Biochemist: How does a small helical binder grip a site that mixes exposed aromatic rings with acidic side chains and backbone that needs hydrogen bonds? Our target is the small subunit of assimilatory nitrite reductase [NAD(P)H] from Pseudomonadota.

Target: MTNKHFACKVEDVPTDAAKIVTVSNMPIGVFKLNDGFHALLNICPHKGAALCEGPVCGTTKETDSTEFVYDRAGEIVRCAWHGWEFDIRSGEFLVDPKVKTRRFDVSVEGSDIYVHM

Starting 84-residue minibinder: GLKRLYRKIKRLVYSGQFKEAIRLYKELLRRYQDPDLRNLAKYAAVYISRTSKEDTEESRRRIREFFEKEIEPEMEEAVERLEQ

Predicted starting complex, target first:
Amino acid sequence: MTNKHFACKVEDVPTDAAKIVTVSNMPIGVFKLNDGFHALLNICPHKGAALCEGPVCGTTKETDSTEFVYDRAGEIVRCAWHGWEFDIRSGEFLVDPKVKTRRFDVSVEGSDIYVHM
Amino acid sequence: GLKRLYRKIKRLVYSGQFKEAIRLYKELLRRYQDPDLRNLAKYAAVYISRTSKEDTEESRRRIREFFEKEIEPEMEEAVERLEQ
Repeated sequence: MTNKHFACKVEDVPTDAAKIVTVSNMPIGVFKLNDGFHALLNICPHKGAALCEGPVCGTTKETDSTEFVYDRAGEIVRCAWHGWEFDIRSGEFLVDPKVKTRRFDVSVEGSDIYVHM
Repeated sequence: GLKRLYRKIKRLVYSGQFKEAIRLYKELLRRYQDPDLRNLAKYAAVYISRTSKEDTEESRRRIREFFEKEIEPEMEEAVERLEQ
């Protein structure tokens, strides 16, 4: 059974950054993307850095040449310590999706954002 | 193995053969699944690709300093760990 916990107001979530909240003694980053709100544990699984406090950005992808292209702007959060890039929607590390930070389901009621855990 | 591939990459970087170094980094990414190694390899390849677009003494110097400071220590540690 999961329970609904108030996280923050819709207006509190910045553009292009996470709103950091504490819910049930866990640090959680709340992100606003074009398809709604998403929540990740604010702990990088690599070395325990505050993952969601890193930049919200895109990622670089290989091409057939020696060039790299930038893609997925606004969909990625990059850990400030070692630059590990995580998919904000899934919590998965882009280099190895078996590595991830915890993701929480999010609901919005009026202007209130809740995380479910 | 991985140690030989990395030594080739290091030689290419220090000799300014950046396009070939990038190609070997991409080969490394295809052959090895360790997340630390893969993250380091991607970081290195992207930096070299971006910085070497103009082949100047300054870009060569910046790439050498970047490689010496930010890549070599971490890569040598990863290579040693994975070869055991």

Structural biologist: It has to cover the rings while supplying partners for the polar groups, here using helices 2 and 3. The structures are models, so every effect on binding is computed, not measured. Each mutant carries replacements in the binder and is compared with the running best, initially the starting design. Only improvements are kept.

Biochemist: What happens with leucine 29 to methionine plus valine 46 to leucine?

Structural biologist: Predicted affinity decreases sharply. Leu29 in helix 2 only grazes the target's Glu62, while Val46 in helix 3 rests against its Thr60 and Phe68. The mutant cannot be placed reliably. Leucine may crowd that contact, but the two effects are inseparable.

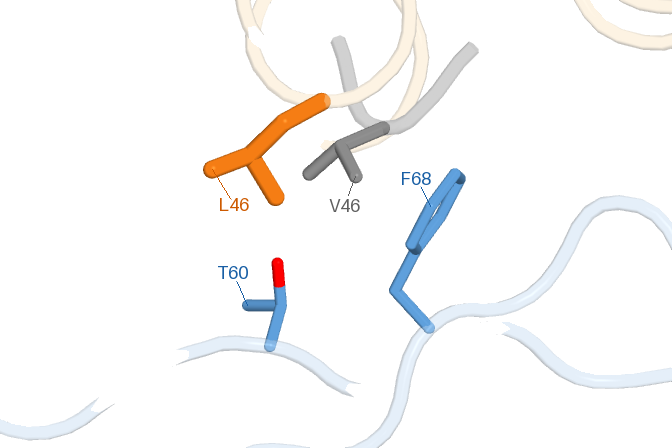
Valine 46 to leucine beside target Thr60 and Phe68, with the old side chain gray, the new orange and target residues blue. Here and below, any dashes link polar atoms that lie close in one sampled model; some don't hold up in repeat predictions, and the text doesn't count them.

Biochemist: And arginine 38 to tyrosine?

Structural biologist: It is a poorer predicted binder. Arg38 in helix 3 lies against the target's Val95, perhaps more comfortably than a rigid ring can. The new binding geometry is uncertain.

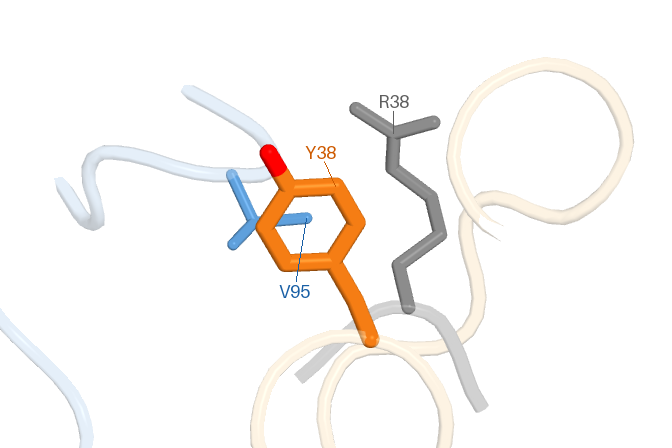
Arginine 38 to tyrosine near target Val95.

Biochemist: What about aspartate 36 to glutamate?

Structural biologist: That is predicted to be neutral. Asp36 in helix 3 hydrogen-bonds to the target's His46, whereas glutamate merely brushes His46 and Trp84. The binder's Ile22 also loses contact with target Phe68. That hydrogen bond seems dispensable, but without a gain we keep aspartate.

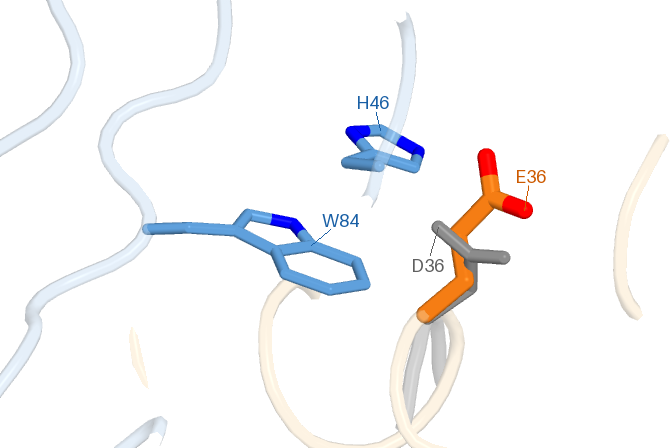
Aspartate 36 to glutamate with target His46 and Trp84.

Biochemist: Lysine 19 to isoleucine together with lysine 42 to leucine?

Structural biologist: Predicted affinity decreases. Lys19 in helix 2 leans on the target's Thr66. Lys42 in helix 3 hydrogen-bonds to the target's Thr59 and Thr60 backbone, and forms a salt bridge with its Glu85. Leucine can make none of those bonds, though either replacement could explain the unsettled pose.

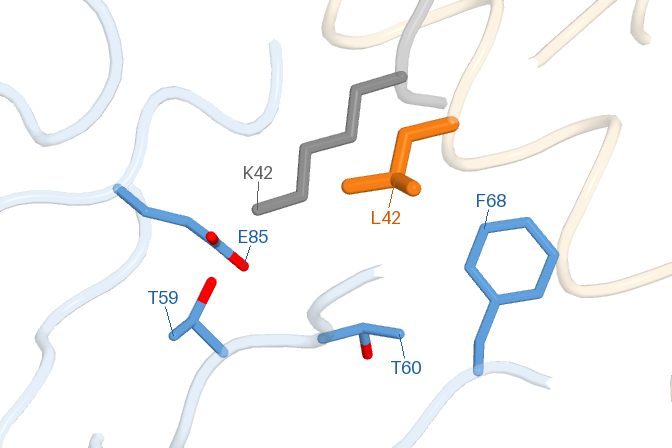
Lysine 42 to leucine among target Thr59, Thr60, Phe68 and Glu85.

Biochemist: How does lysine 53 to aspartate fare?

Structural biologist: It is predicted to be deleterious, with no dependable pose. Lys53, in a binder loop, scarcely reaches the target's Glu67. Charges act at a distance, so repulsion is plausible.

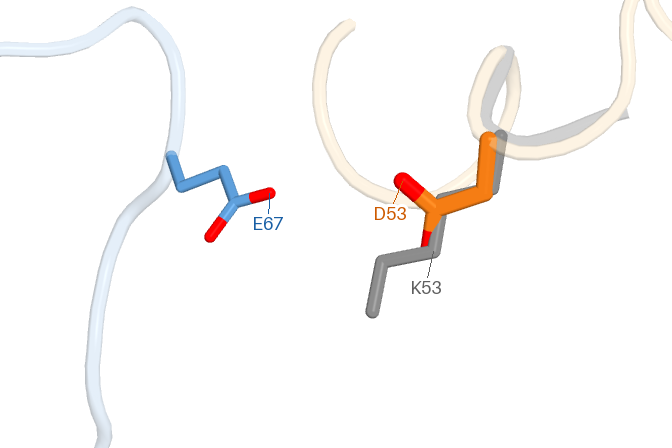
Lysine 53 to aspartate near target Glu67.

Biochemist: Suppose we combine proline 35 to tyrosine with lysine 42 to valine.

Structural biologist: That is a much poorer predicted binder, and its placement is unclear. Pro35, at the start of helix 3, sits against the target's Trp84 and Phe93. Tyrosine may fit badly there, but valine also removes Lys42's polar bonds, so neither takes sole blame.

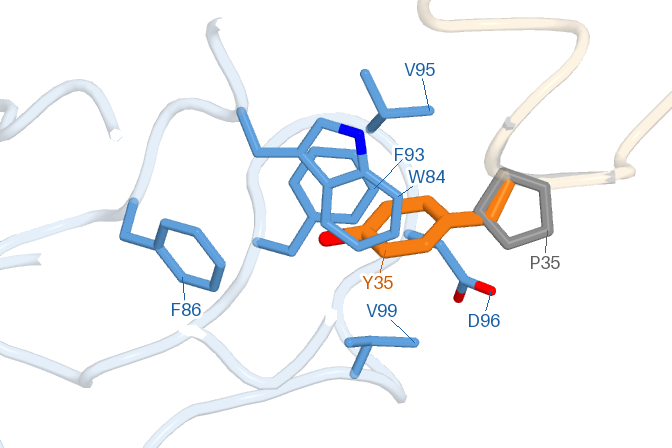
Proline 35 to tyrosine, overlaid on the earlier design's pose, with target Trp84, Phe93 and neighbors.

Biochemist: Arginine 23 to tyrosine with alanine 45 to glutamate?

Structural biologist: Predicted affinity decreases steeply. Arg23 in helix 2 touches the target's Thr66, and Ala45 in helix 3 its Phe68. No convincing complex emerges. Forcing a carboxylate against that ring could be costly, although tyrosine may contribute too.

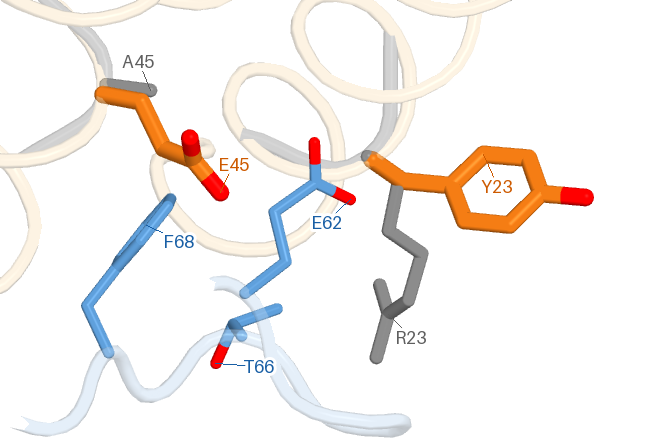
Alanine 45 to glutamate and arginine 23 to tyrosine, overlaid on the earlier pose, with target Glu62, Thr66 and Phe68.

Biochemist: What does proline 35 to leucine do?

Structural biologist: It is predicted to be deleterious, and the pose becomes doubtful. Hydrophobicity alone apparently does not satisfy the target's Trp84 and Phe93. Proline's compact ring, or its restraint on the backbone, may matter.

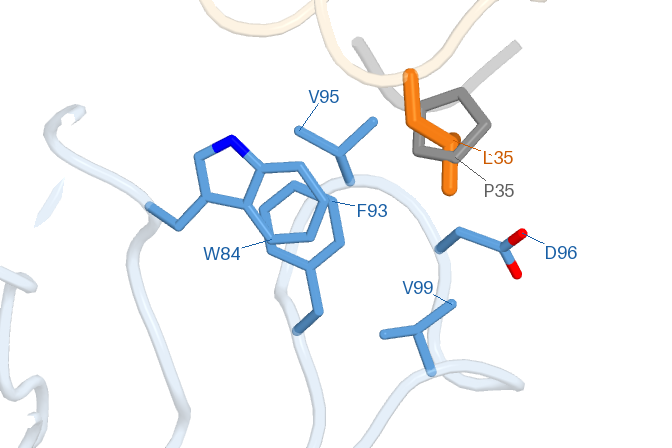
Proline 35 to leucine near target Trp84, Phe93 and Val95.

Biochemist: And arginine 23 to asparagine plus serine 49 to arginine?

Structural biologist: The pair is predicted to be strongly deleterious. Ser49 in helix 3 hydrogen-bonds to the backbone of target Thr66 and touches Phe68. That bond and Arg23's contact with Thr66 are both at risk, but without a trustworthy pose the cause stays open.

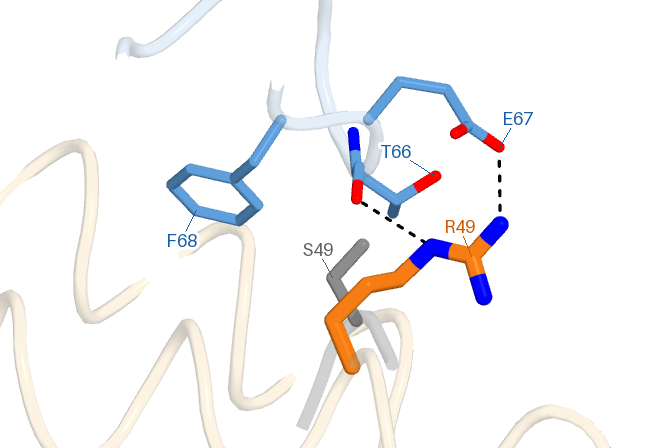
Serine 49 to arginine beside target Thr66, Glu67 and Phe68.

Biochemist: What if serine 49 to arginine accompanies arginine 38 to tyrosine?

Structural biologist: Predicted affinity decreases greatly, and the interface is unresolved. Tyr38 alone, facing target Val95, costs less, which suggests that Arg49 adds a penalty near target Phe68.

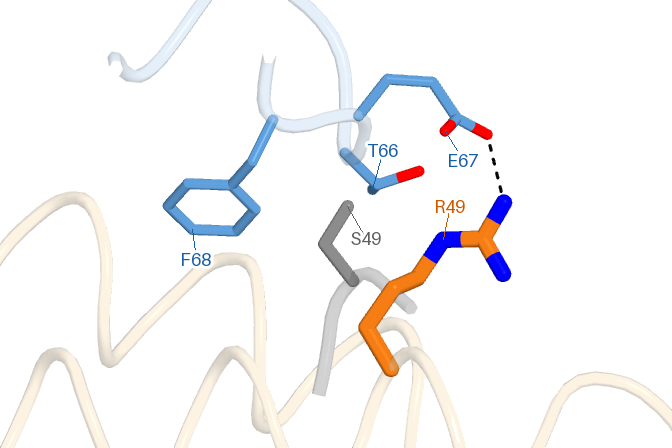
Serine 49 to arginine in this mutant, with target Thr66, Glu67 and Phe68.

Biochemist: Valine 46 to methionine?

Structural biologist: It is a far poorer predicted binder, with no clear docking arrangement. As with the Leu46 mutant, a longer side chain may overfill the space against the target's Thr60 and Phe68.

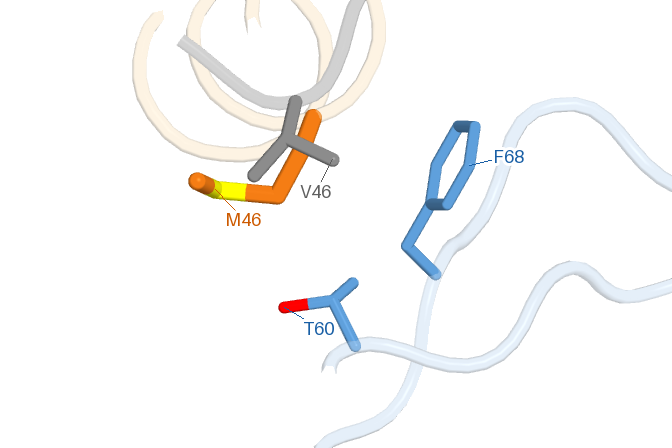
Valine 46 to methionine beside target Thr60 and Phe68.

Biochemist: How about serine 49 to lysine?

Structural biologist: Predicted affinity decreases severely. Serine's hydroxyl is gone, and no reliable pose shows lysine pairing with the target's nearby Glu67. Given the arginine mutants too, a flexible cation seems ill suited beside target Phe68.

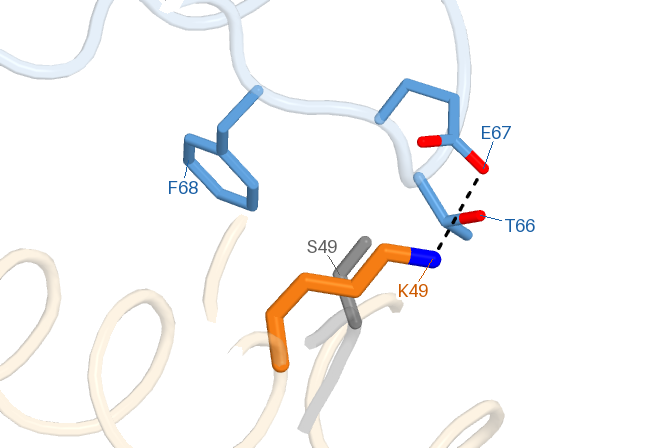
Serine 49 to lysine with target Thr66, Glu67 and Phe68.

Biochemist: Asparagine 39 to lysine?

Structural biologist: That is predicted to be highly deleterious. Asn39 in helix 3 hydrogen-bonds to the backbone of target His82 while nestling against Trp84 and Phe93. Lysine's placement is uncertain, but it probably brings too much length and charge for this niche.

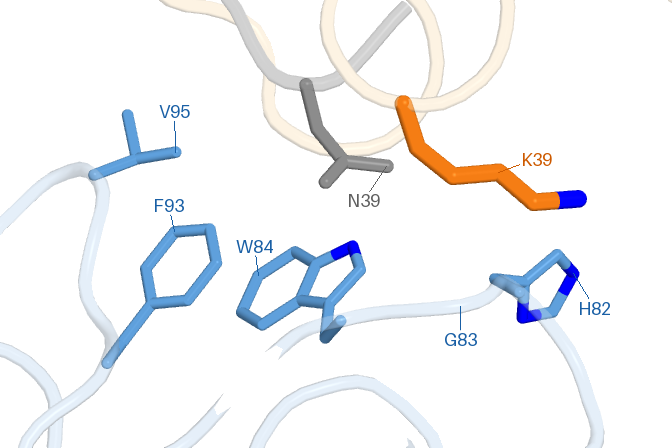
Asparagine 39 to lysine among target His82, Trp84 and Phe93.

Biochemist: What comes of lysine 42 to tyrosine?

Structural biologist: A much poorer predicted binder, lacking a credible pose. Tyrosine can donate a hydrogen bond, but presumably cannot serve the target's Thr59, Thr60 and Glu85 together as lysine's ammonium group does.

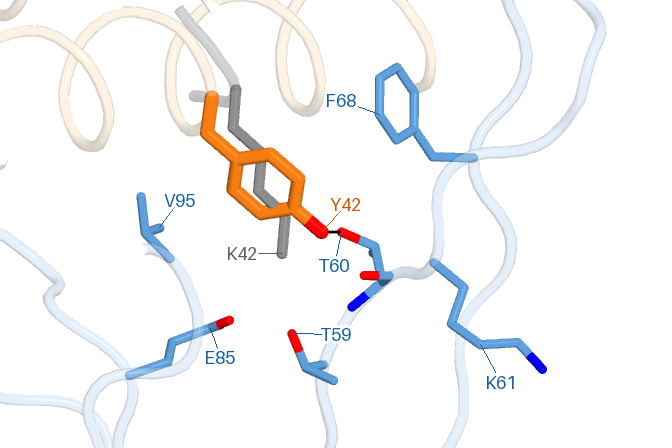
Lysine 42 to tyrosine near target Thr59, Thr60 and Glu85.

Biochemist: And lysine 42 to histidine?

Structural biologist: Predicted affinity decreases, though less than with tyrosine. The pose is again doubtful. Histidine is shorter than lysine and mostly uncharged, so it probably forfeits the salt bridge to target Glu85.

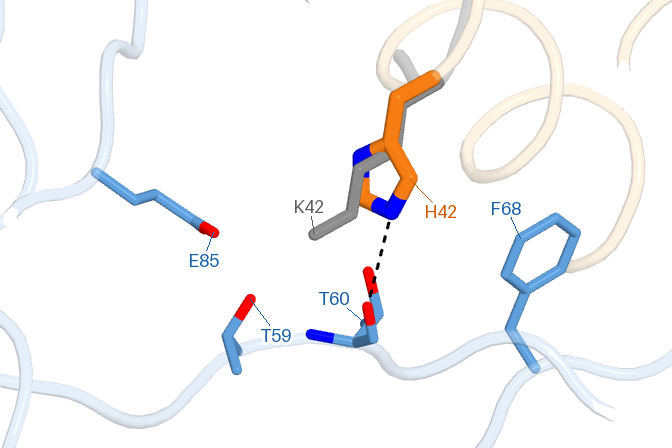
Lysine 42 to histidine with target Thr59, Thr60, Phe68 and Glu85.

Biochemist: Lysine 26 to glutamate?

Structural biologist: The reversal is predicted to be very deleterious. Lys26 in helix 2 lies along the target's Glu62 and hydrogen-bonds to the backbone of its Thr63 and Ser65. No firm pose remains; glutamate cannot donate those bonds and is probably repelled by this acidic stretch.

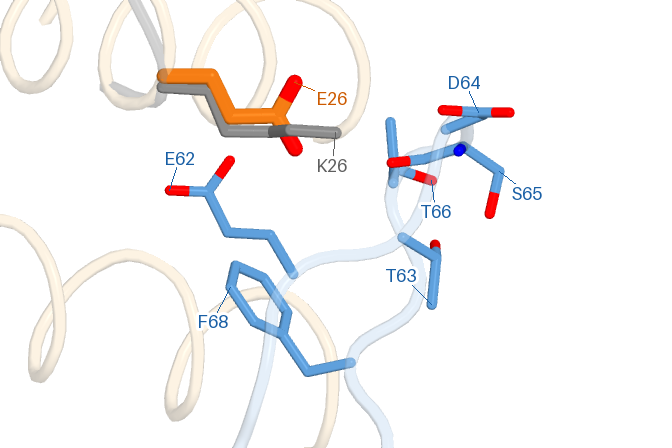
Lysine 26 to glutamate, overlaid on the earlier pose, near target Glu62, Thr63, Asp64 and Ser65.

Biochemist: What about proline 35 to glutamine?

Structural biologist: Predicted affinity decreases sharply, leaving the complex ill defined. A flexible polar chain likely covers the target's Trp84 and Phe93 poorly. The starting design remains the running best.

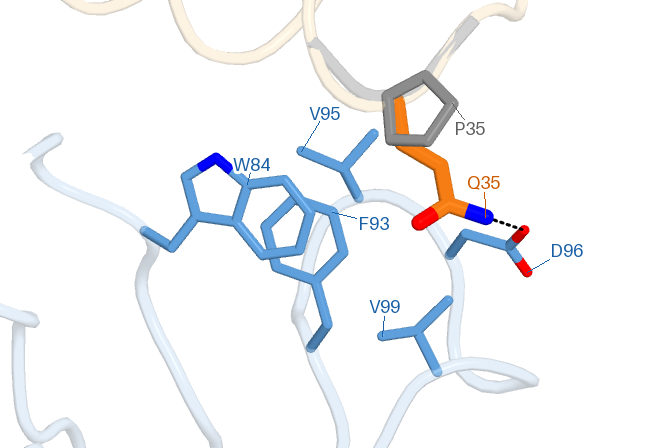
Proline 35 to glutamine near target Trp84, Phe93 and Val95.

Biochemist: Serine 49 to tryptophan?

Structural biologist: It is a better predicted binder and becomes the running best. Trp49 trades serine's bond to the target's Thr66 backbone for one to Glu67, and packs against Glu67 and Phe68. Binder Lys19 loses contact with Thr66, and Lys26 with Glu62. Bulk is evidently tolerated here, and a flat, uncharged indole may cover this surface better than lysine or arginine.

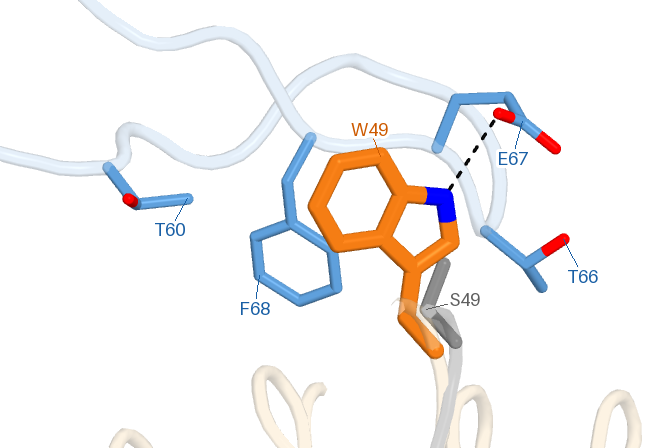
Serine 49 to tryptophan with target Thr60, Thr66, Glu67 and Phe68.

Biochemist: On that background, leucine 29 to tyrosine plus tyrosine 43 to methionine?

Structural biologist: Predicted affinity increases greatly, and both are kept. Where Leu29 skims the target's Glu62, Tyr29 packs against its Val95. In helix 3, Tyr43 has no steady target contact, while Met43 lightly touches target His82. The binder's Lys26 also regains its contact with Glu62. The added hydrophobic packing may help, but neither replacement is isolated.

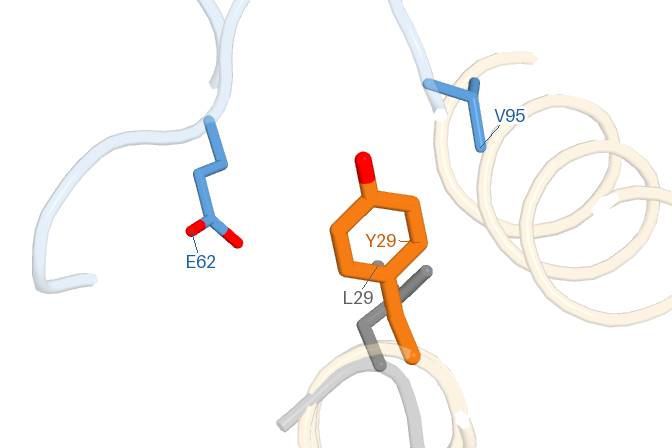
Leucine 29 to tyrosine with target Glu62 and Val95.

Biochemist: Which design is best overall?

Structural biologist: That one, carrying Tyr29, Met43 and Trp49. It is a far better predicted binder than the start, with a confidently modeled interface.

Final design: GLKRLYRKIKRLVYSGQFKEAIRLYKELYRRYQDPDLRNLAKMAAVYIWRTSKEDTEESRRRIREFFEKEIEPEMEEAVERLEQ

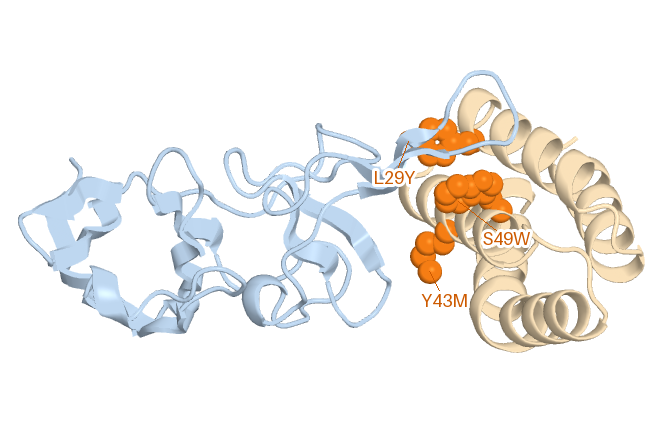
The final complex, with the target pale blue, the binder pale orange and side chains differing from the start as orange spheres.

Biochemist: So what does this target want?

Structural biologist: The predictions favor lysines at binder positions 26 and 42, the former bonding to the target's loop backbone, the latter to its Thr59, Thr60 and Glu85. Against target Trp84 and Phe93, they favor compact Pro35 and Asn39, whose amide also bonds to the His82 backbone. Around target Phe68, the best model keeps Ile22, small Ala45 and Val46, and adds the broad ring of Trp49. Target Val95 is covered by Arg38, now also bonded to its backbone, and by Tyr29, favored as a pair with Met43. Position 36 accepts either acid.

On the binder, the predictions argue against negative charge at 26 or 53, flexible cations at 39 or 49, longer side chains at 46, tyrosine at 38, and giving up Pro35 or Lys42.